# Shaping a nanobody against DivK

How can a nanobody cover an oily patch on a protein while satisfying the charged groups around it? That is the problem posed by this site on the polar-differentiation response regulator DivK from Planctomycetia, where helices and loops place aliphatic side chains near lysine, arginine and aspartate. All structures and binding outcomes here are computational predictions, not experimental measurements.

The target, possibly a single domain: MASPPSRSPDAPARNSRVLIVDDNKDLALSLARLLSILGYEVRTEFDGARGIEAAREFQPRAILLDIGLPRIDGYQVARTLRDEGLNMLIIAISGYGQEEDRRRSQQAGMDHHVTKPVDVKTIASLIGDPA

The starting nanobody: QVQLQESGGGLVQPGGSLRLSCAASGLSSDFLKRSWYRQAPGKERELVATTRIFGGPPQYADSVKGRFTISRDNAKNTVSLQMNSLKPEDTAVYYCNLLEFRGLGVDEYWGQGTQVTVSS

Here is the predicted structure of the unmutated complex.
């Protein structure tokens, strides 16, 4: 039978909104500051449930999603968003970079997997130019 | 050591043109945001123009839109400011500014400045 509609990995050209979901507030706020300097419109949330709500409300071009969130982890967040038909770019952020971790990210519907320590250049090149 | 050197300032009549250049040396990253600022006597330093990192349209102060054009030459590691239709109000010291991003850090560098004087 036909596959579910696939998401395009290419970022839409005109949206500059980025959502960061990470319970490490210092990291999230530091990354938000740097992305804002680079021209993105950035929102931060510090748990998975609020991240899901923000993804619906804010309609970001990209989500920077920590896997190790408490209660609702990043895999569950990504699956929830994809099950709802949301197609924004999801970039997993993790302390774990083994091949199995990357496979889990892909299976959850995440587009990229970035291991810590986070580098803003890597993030920005995955998101693409802000509008 | 990162160093920025501006050039191309000078005296010009109203309606004239100048082209400023800023060469950078000593960079440890290629992830950069390049800007021009200016400071007129007795005024605060203000942003004039800034590049986008991935080549989108630059941003300009309202007072210079349509008259100034920022551009970069990555091979020469320079950024330039073409200033057309100059007015006496454009008289200022112009500064090259560079933000260099590494990891989750950013360092800011300033040139020494180049004087632009628009006078009859």
């Amino acid at each position: 039978m036909a596959s579910p509609p696939s998401r395009s990995p290419d970022a839409p050209a005109r949206n500059s909104r980025v959502l960061i979901v990470d319970d490490n507030k210092d990291l999230a706020l530091s990354l938000a500051r740097l992305l804002s300097i680079l021209g993105y419109e950035v929102r931060t949330e510090f748990d998975g449930a609020r991240g899901i709500e923000a993804a619906r409300e804010f309609q970001p071009r990209a989500i920077l999603l920590d896997i190790g969130l408490p209660r609702i982890d990043g895999y569950q967040v990504a699956r929830t968003l994809r099950d709802e038909g949301l197609n924004m770019l999801i970039i997993a952020i993790s302390g774990y970079g083994q091949e199995e971790d990357r496979r889990r990210s892909q299976q959850a519907g995440m587009d990229h997997h970035v291991t810590k320590p986070v580098d803003v250049k890597t993030i920005a090149s995955l998101i693409g130019d802000p509008a | 050591q990162v160093q920025l050197q501006e050039s191309g300032g000078g005296l010009v009549q109203p309606g004239g043109s100048l082209r400023l250049s800023c060469a950078a040396s000593g960079l440890s990253s290629d992830f950069l945001k390049r800007s021009w600022y200016r400071q007129a006597p007795g005024k605060e330093r203000e942003l004039v123009a800034t590049t986008r990192i991935f080549g989108g349209p630059p941003q300009y102060a309202d007072s210079v839109k349509g008259r100034f054009t920022i551009s970069r030459d990555n091979a020469k590691n320079t950024v330039s400011l073409q200033m057309n239709s100059l007015k006496p109000e454009d008289t200022a010291v112009y500064y090259c500014n560079l933000l260099e991003f590494r990891g989750l850090g950013v360092d800011e560098y300033w040139g020494q400045g180049t004087q632009v004087t628009v006078s009859s």

Numbering runs sequentially along each chain, without an antibody scheme. Every edit is in the binder, and each candidate is compared with the current lead, initially the starting nanobody.

## 1. R52K and F101L

What follows from R52K in CDR2 and F101L in CDR3? The candidate ranks far worse. Beforehand, R52 only grazes the target, while F101 lies against the target's L34, I37, L38 and V120. Leucine may cover that patch poorly, but the model cannot place this candidate reliably, and neither edit is isolated.

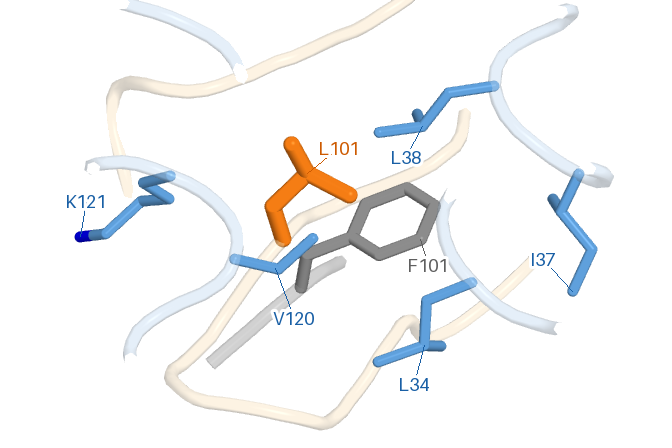
F101L near target L34, I37, L38 and V120, with the old side chain gray, the new one orange and target residues blue. Throughout, dashed lines are the polar contacts of just the one model drawn; the text counts only contacts that most of the models share.

## 2. F31L and R52G

How does F31L in CDR1 fare alongside R52G? Predicted affinity is about unchanged, and the current lead stays. Leucine keeps the target's V120 and K121 but loses L38 and A124. Meanwhile, the binder's G55 gains a backbone hydrogen bond to target D129, which may offset the lost packing.

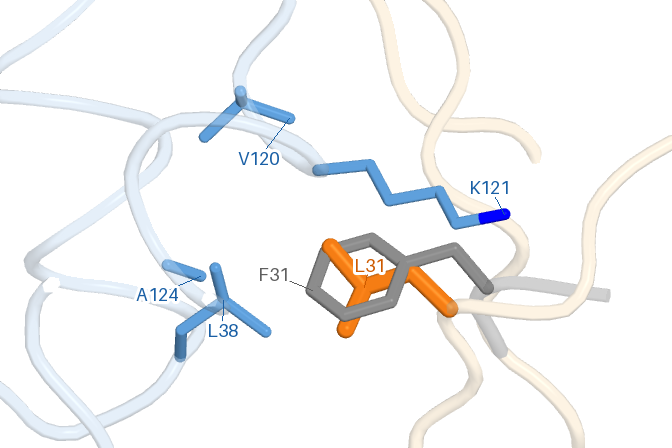
F31L near target L38, V120, K121 and A124.

## 3. R52L and G105T

What about R52L with G105T in CDR3? This candidate ranks better and becomes the current lead. Leucine rests against target D129, which arginine only skims, while position 105 still just brushes target L34. Closer packing or a less flexible CDR3 could be responsible.

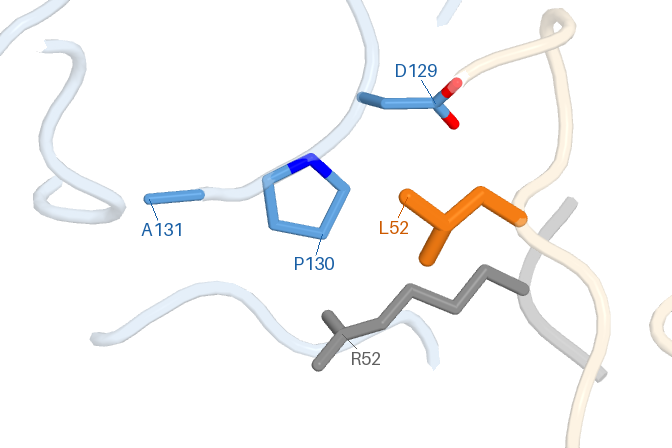
R52L near target D129, P130 and A131.

## 4. F31M

Can methionine stand in for the ring, as F31M? Predicted affinity falls. M31 retains the target's L38, V120 and K121 but misses A124, suggesting that a flexible chain covers this surface less well than a broad, flat ring.

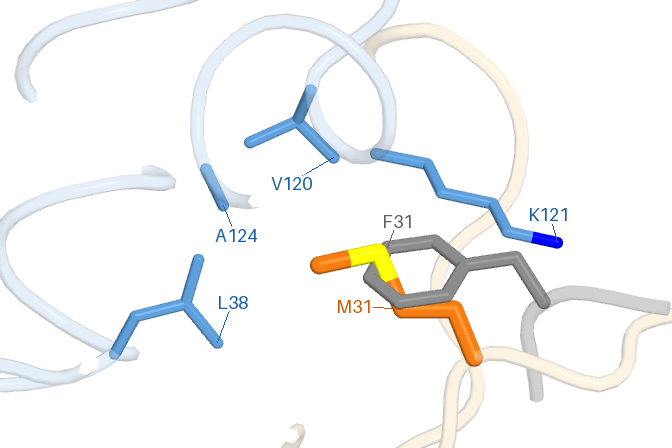
F31M near target L38, V120, K121 and A124.

## 5. I53P

What does I53P do in CDR2? It is predicted to be advantageous and joins the current lead. Proline keeps contact with target L38 but gives up a backbone hydrogen bond to D129. The binder's L52 also leaves D129, and its F54 trades the target's S125 and G128 for Y40 and P130. Proline's constrained backbone may seat the neighboring ring more favorably.

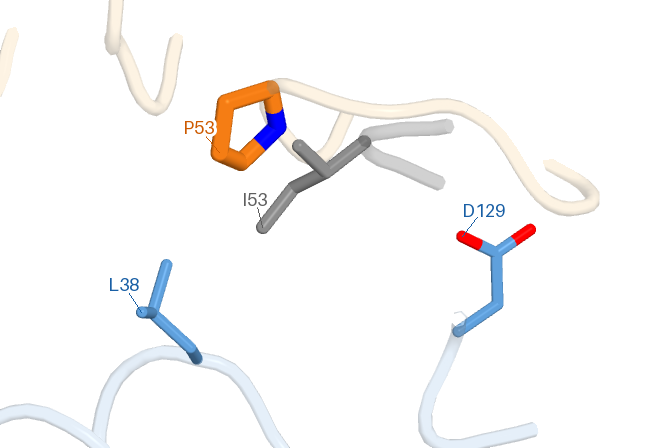
I53P near target L38 and D129.

## 6. L52N and T105Y

How do L52N and T105Y perform together? Predicted affinity rises, and both edits enter the current lead. Position 52 exchanges contact with target L38 for a hydrogen bond to D129, a natural partner for asparagine's amide, and the binder's F54 regains target G128. Y105 only grazes target L34, so the new bond is the likelier explanation, though it is not isolated.

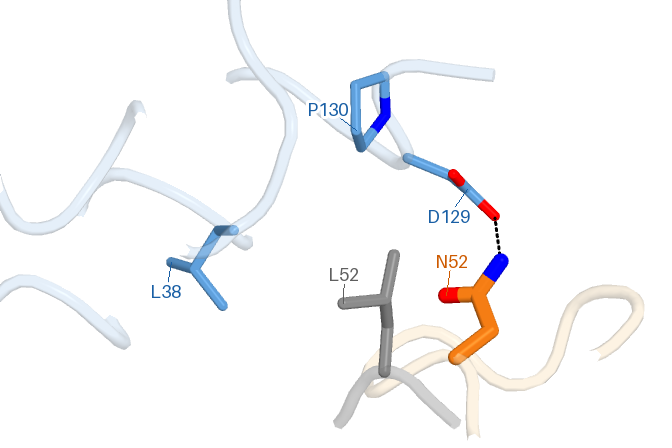
L52N near target L38, D129 and P130.

## 7. F54R and Y105W

What happens with F54R and Y105W? The candidate is less likely to bind, by the model. Arginine forms a salt bridge with target D129 and touches A124 and S125, but abandons Y40, G128 and P130. W105 remains peripheral. The binder's K33 and N52 lose their hydrogen bonds, and its F31 leaves target A124. The charge pair apparently cannot repay these losses.

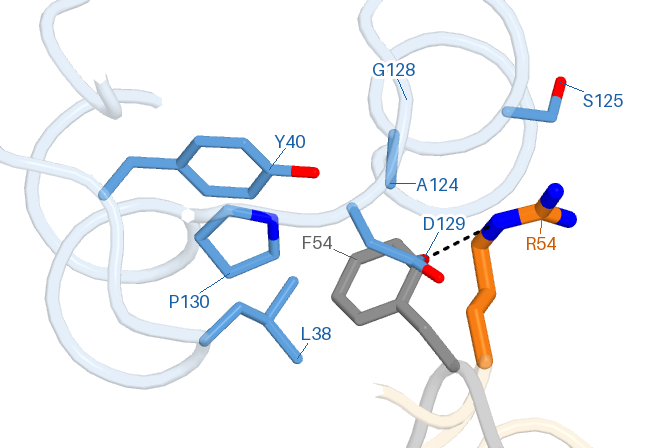
F54R near target Y40, A124, S125, G128, D129 and P130.

## 8. F31W and K33W

How does CDR1 respond to F31W and K33W? The pair is predicted to be highly damaging. W31 keeps phenylalanine's partners, while W33 replaces lysine's hydrogen bond to the backbone of target I37 with packing against L38. The binder's P53 loses target L38, F101 loses L34, and G103 loses its bond to D119. The added bulk may disturb the neighboring loops.

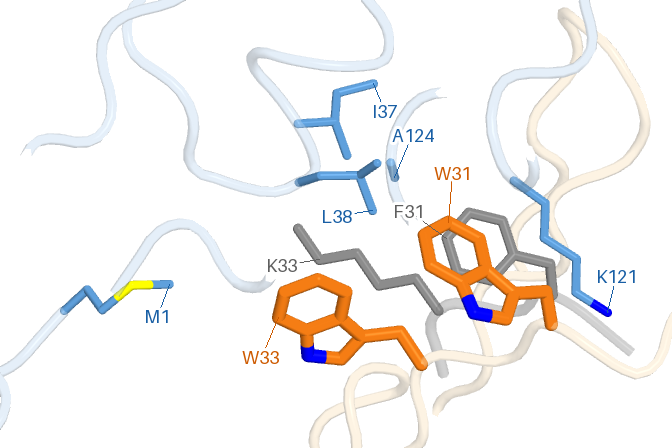
F31W and K33W near target I37, L38, K121 and A124.

## 9. N52H and G103H

What comes of N52H with G103H in CDR3? Predicted affinity drops. H103 preserves glycine's backbone hydrogen bonds to the target's D119 and V120, but H52 loses the bond to D129 and finds no stable partner. The binder's F31 and F54 also slip off target A124 and G128, respectively. Position 52 is the stronger suspect, although both edits could contribute.

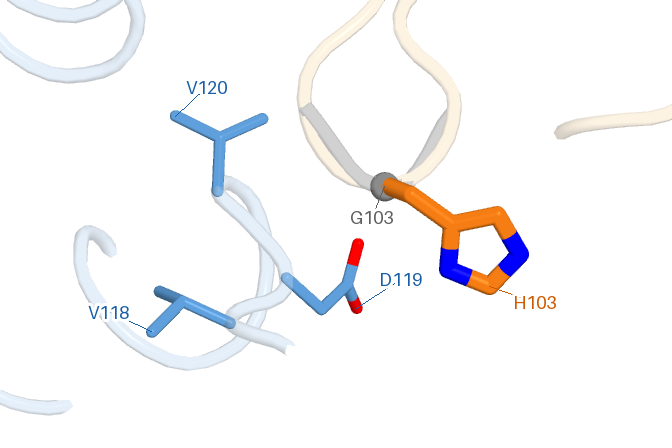
G103H near target V118, D119 and V120.

## 10. F101M and L104Y

What if the ring moves along CDR3, through F101M and L104Y? The result ranks far worse. Methionine keeps the target's L34 and L38 but loses I37 and V120. Tyrosine trades target L31 and L34 for L27 and adds a hydrogen bond to V118's backbone. The binder's V106 reaches target I37, but G103 loses its bond to D119. The original shapes seem to fit this hydrophobic surface better.

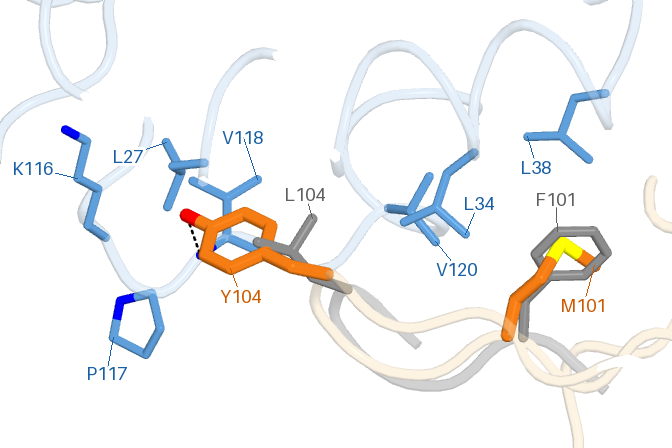
F101M and L104Y near target L27, L34, L38, V118 and V120.

## 11. K33P and F54L

How do K33P and F54L fare? The model finds this candidate far less likely to bind and gives it no dependable placement. Proline cannot supply lysine's side-chain bond to the backbone of target I37, and leucine offers less surface than the ring spanning target Y40, A124 and the loop around D129. Either change could matter.

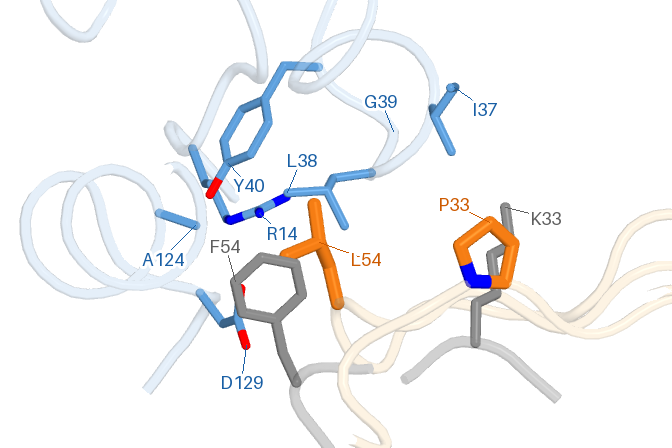
K33P and F54L near target I37, L38, Y40, A124 and D129.

## 12. F31I and F54Y

What is the effect of F31I with F54Y? Predicted affinity falls steeply, and the binding arrangement is uncertain. Isoleucine removes the ring lying against the target's L38, K121 and A124, while tyrosine adds a hydroxyl that may be awkward to accommodate at position 54. Without reliable contacts, these remain guesses.

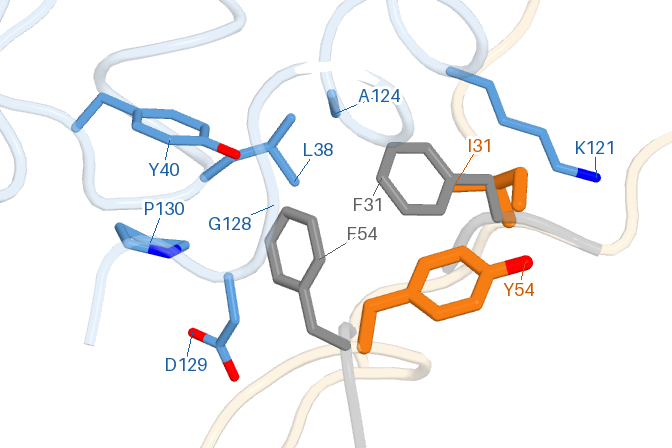
F31I and F54Y, overlaid on the earlier design's pose, near target L38, Y40, K121, A124 and D129.

## 13. V106Y

What does V106Y bring to CDR3? It ranks worse. Tyrosine keeps valine's contact with target L34, adds I37 and hydrogen-bonds to R33. These gains do not explain the result, and they show that extra contacts need not mean a better prediction.

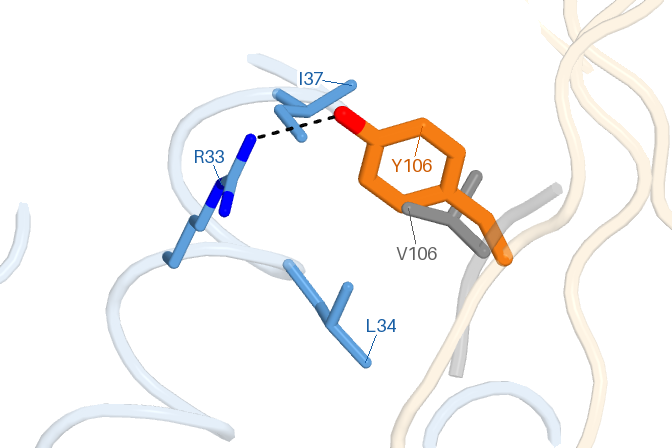
V106Y near target R33, L34 and I37.

## 14. F31L

How does F31L behave on its own? It is predicted to be damaging. Leucine holds the target's L38 and K121 but loses A124, as methionine does. The binder's N52 also loses its bond to target D129, and F54 leaves G128, so the ring may help position CDR2. The neutral result in candidate 2 involves a different CDR2 and an accompanying edit.

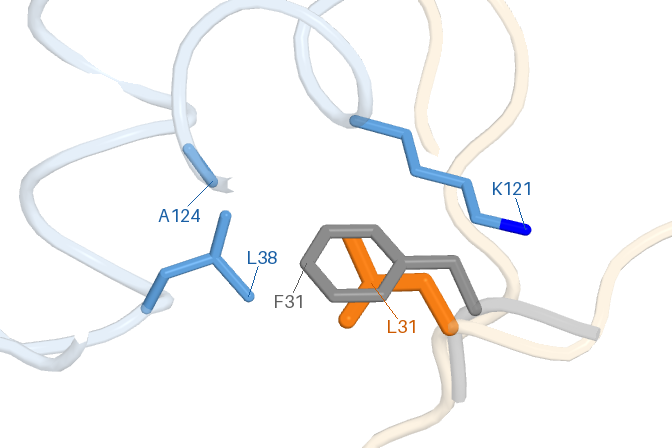
F31L near target L38, K121 and A124.

## 15. V106T

What happens when V106T swaps a methyl for a hydroxyl? Predicted affinity falls sharply. Threonine touches target L34 just as valine does, so the contacts offer no explanation. A polar group beside leucine may be costly; tyrosine also brings a hydroxyl to this position.

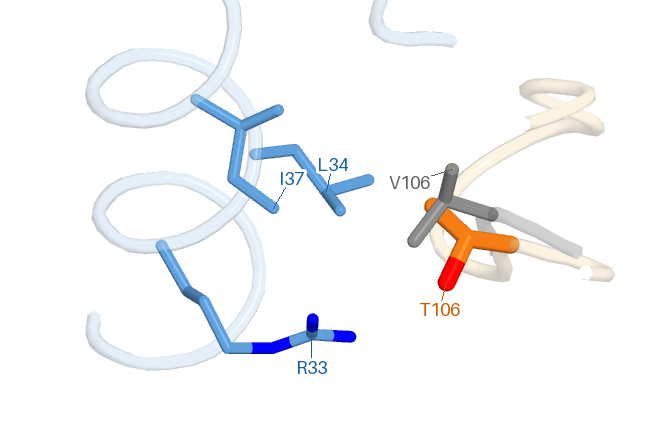
V106T near target R33, L34 and I37.

## 16. N52R and F101L

Where do N52R and F101L take the design? It ranks far worse. Arginine gives up the hydrogen bond to target D129, leaning against it and bonding to the backbone of P130 and A131 instead. Leucine keeps the target's L38 and V120 but loses L34 and I37. CDR2 contacts also shift, with F54 leaving target Y40. Reduced hydrophobic coverage is a plausible cause, though undoing N52 may contribute.

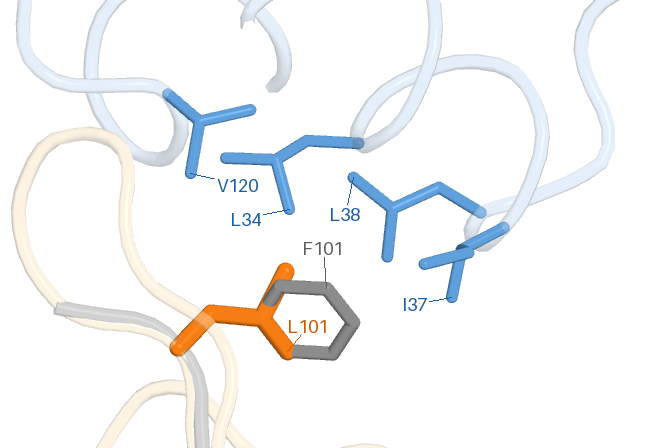
F101L near target L34, I37, L38 and V120.

## What this target wants from a binder

The best design overall is candidate 6, carrying R52N, I53P and G105Y relative to the start. It ranks far better than the starting nanobody, and its predicted interface is confident.

Its sequence: QVQLQESGGGLVQPGGSLRLSCAASGLSSDFLKRSWYRQAPGKERELVATTNPFGGPPQYADSVKGRFTISRDNAKNTVSLQMNSLKPEDTAVYYCNLLEFRGLYVDEYWGQGTQVTVSS

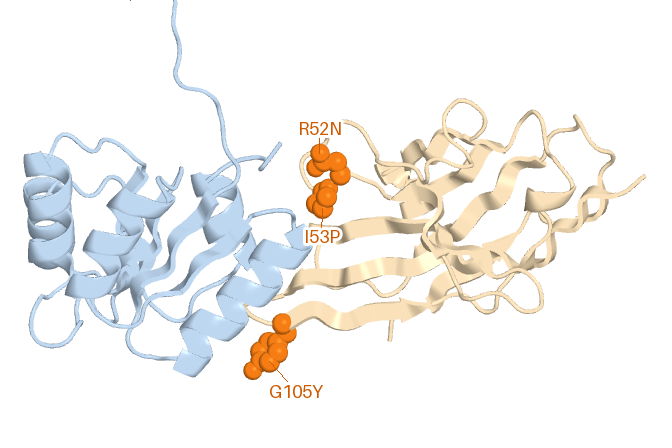
The final complex, with the target pale blue, the binder pale orange and side chains that differ from the start as orange spheres.

The predictions favor phenylalanine at binder positions 31, 54 and 101. F31 covers the target's L38, K121 and A124; F54 spans Y40, A124 and G128 through P130; and F101 covers L34, I37, L38 and V120. The evidence is clearest at 31, since 54 and 101 change only in paired edits. Aliphatic L104 and V106 complete the binder's cover around target L34, and proline at 53 appears to set up CDR2.

Around this core, the favored design pairs binder D30 with target K121, K33 with the I37 backbone, N52 with D129, and the G103 backbone with D119 and V120. Position 105 makes little contact, so its preference is unresolved.

The predictions argue against shrinking the phenylalanines, crowding CDR1 with tryptophans, putting threonine or tyrosine at 106, or giving up established hydrophobic packing for a new hydrogen bond or salt bridge.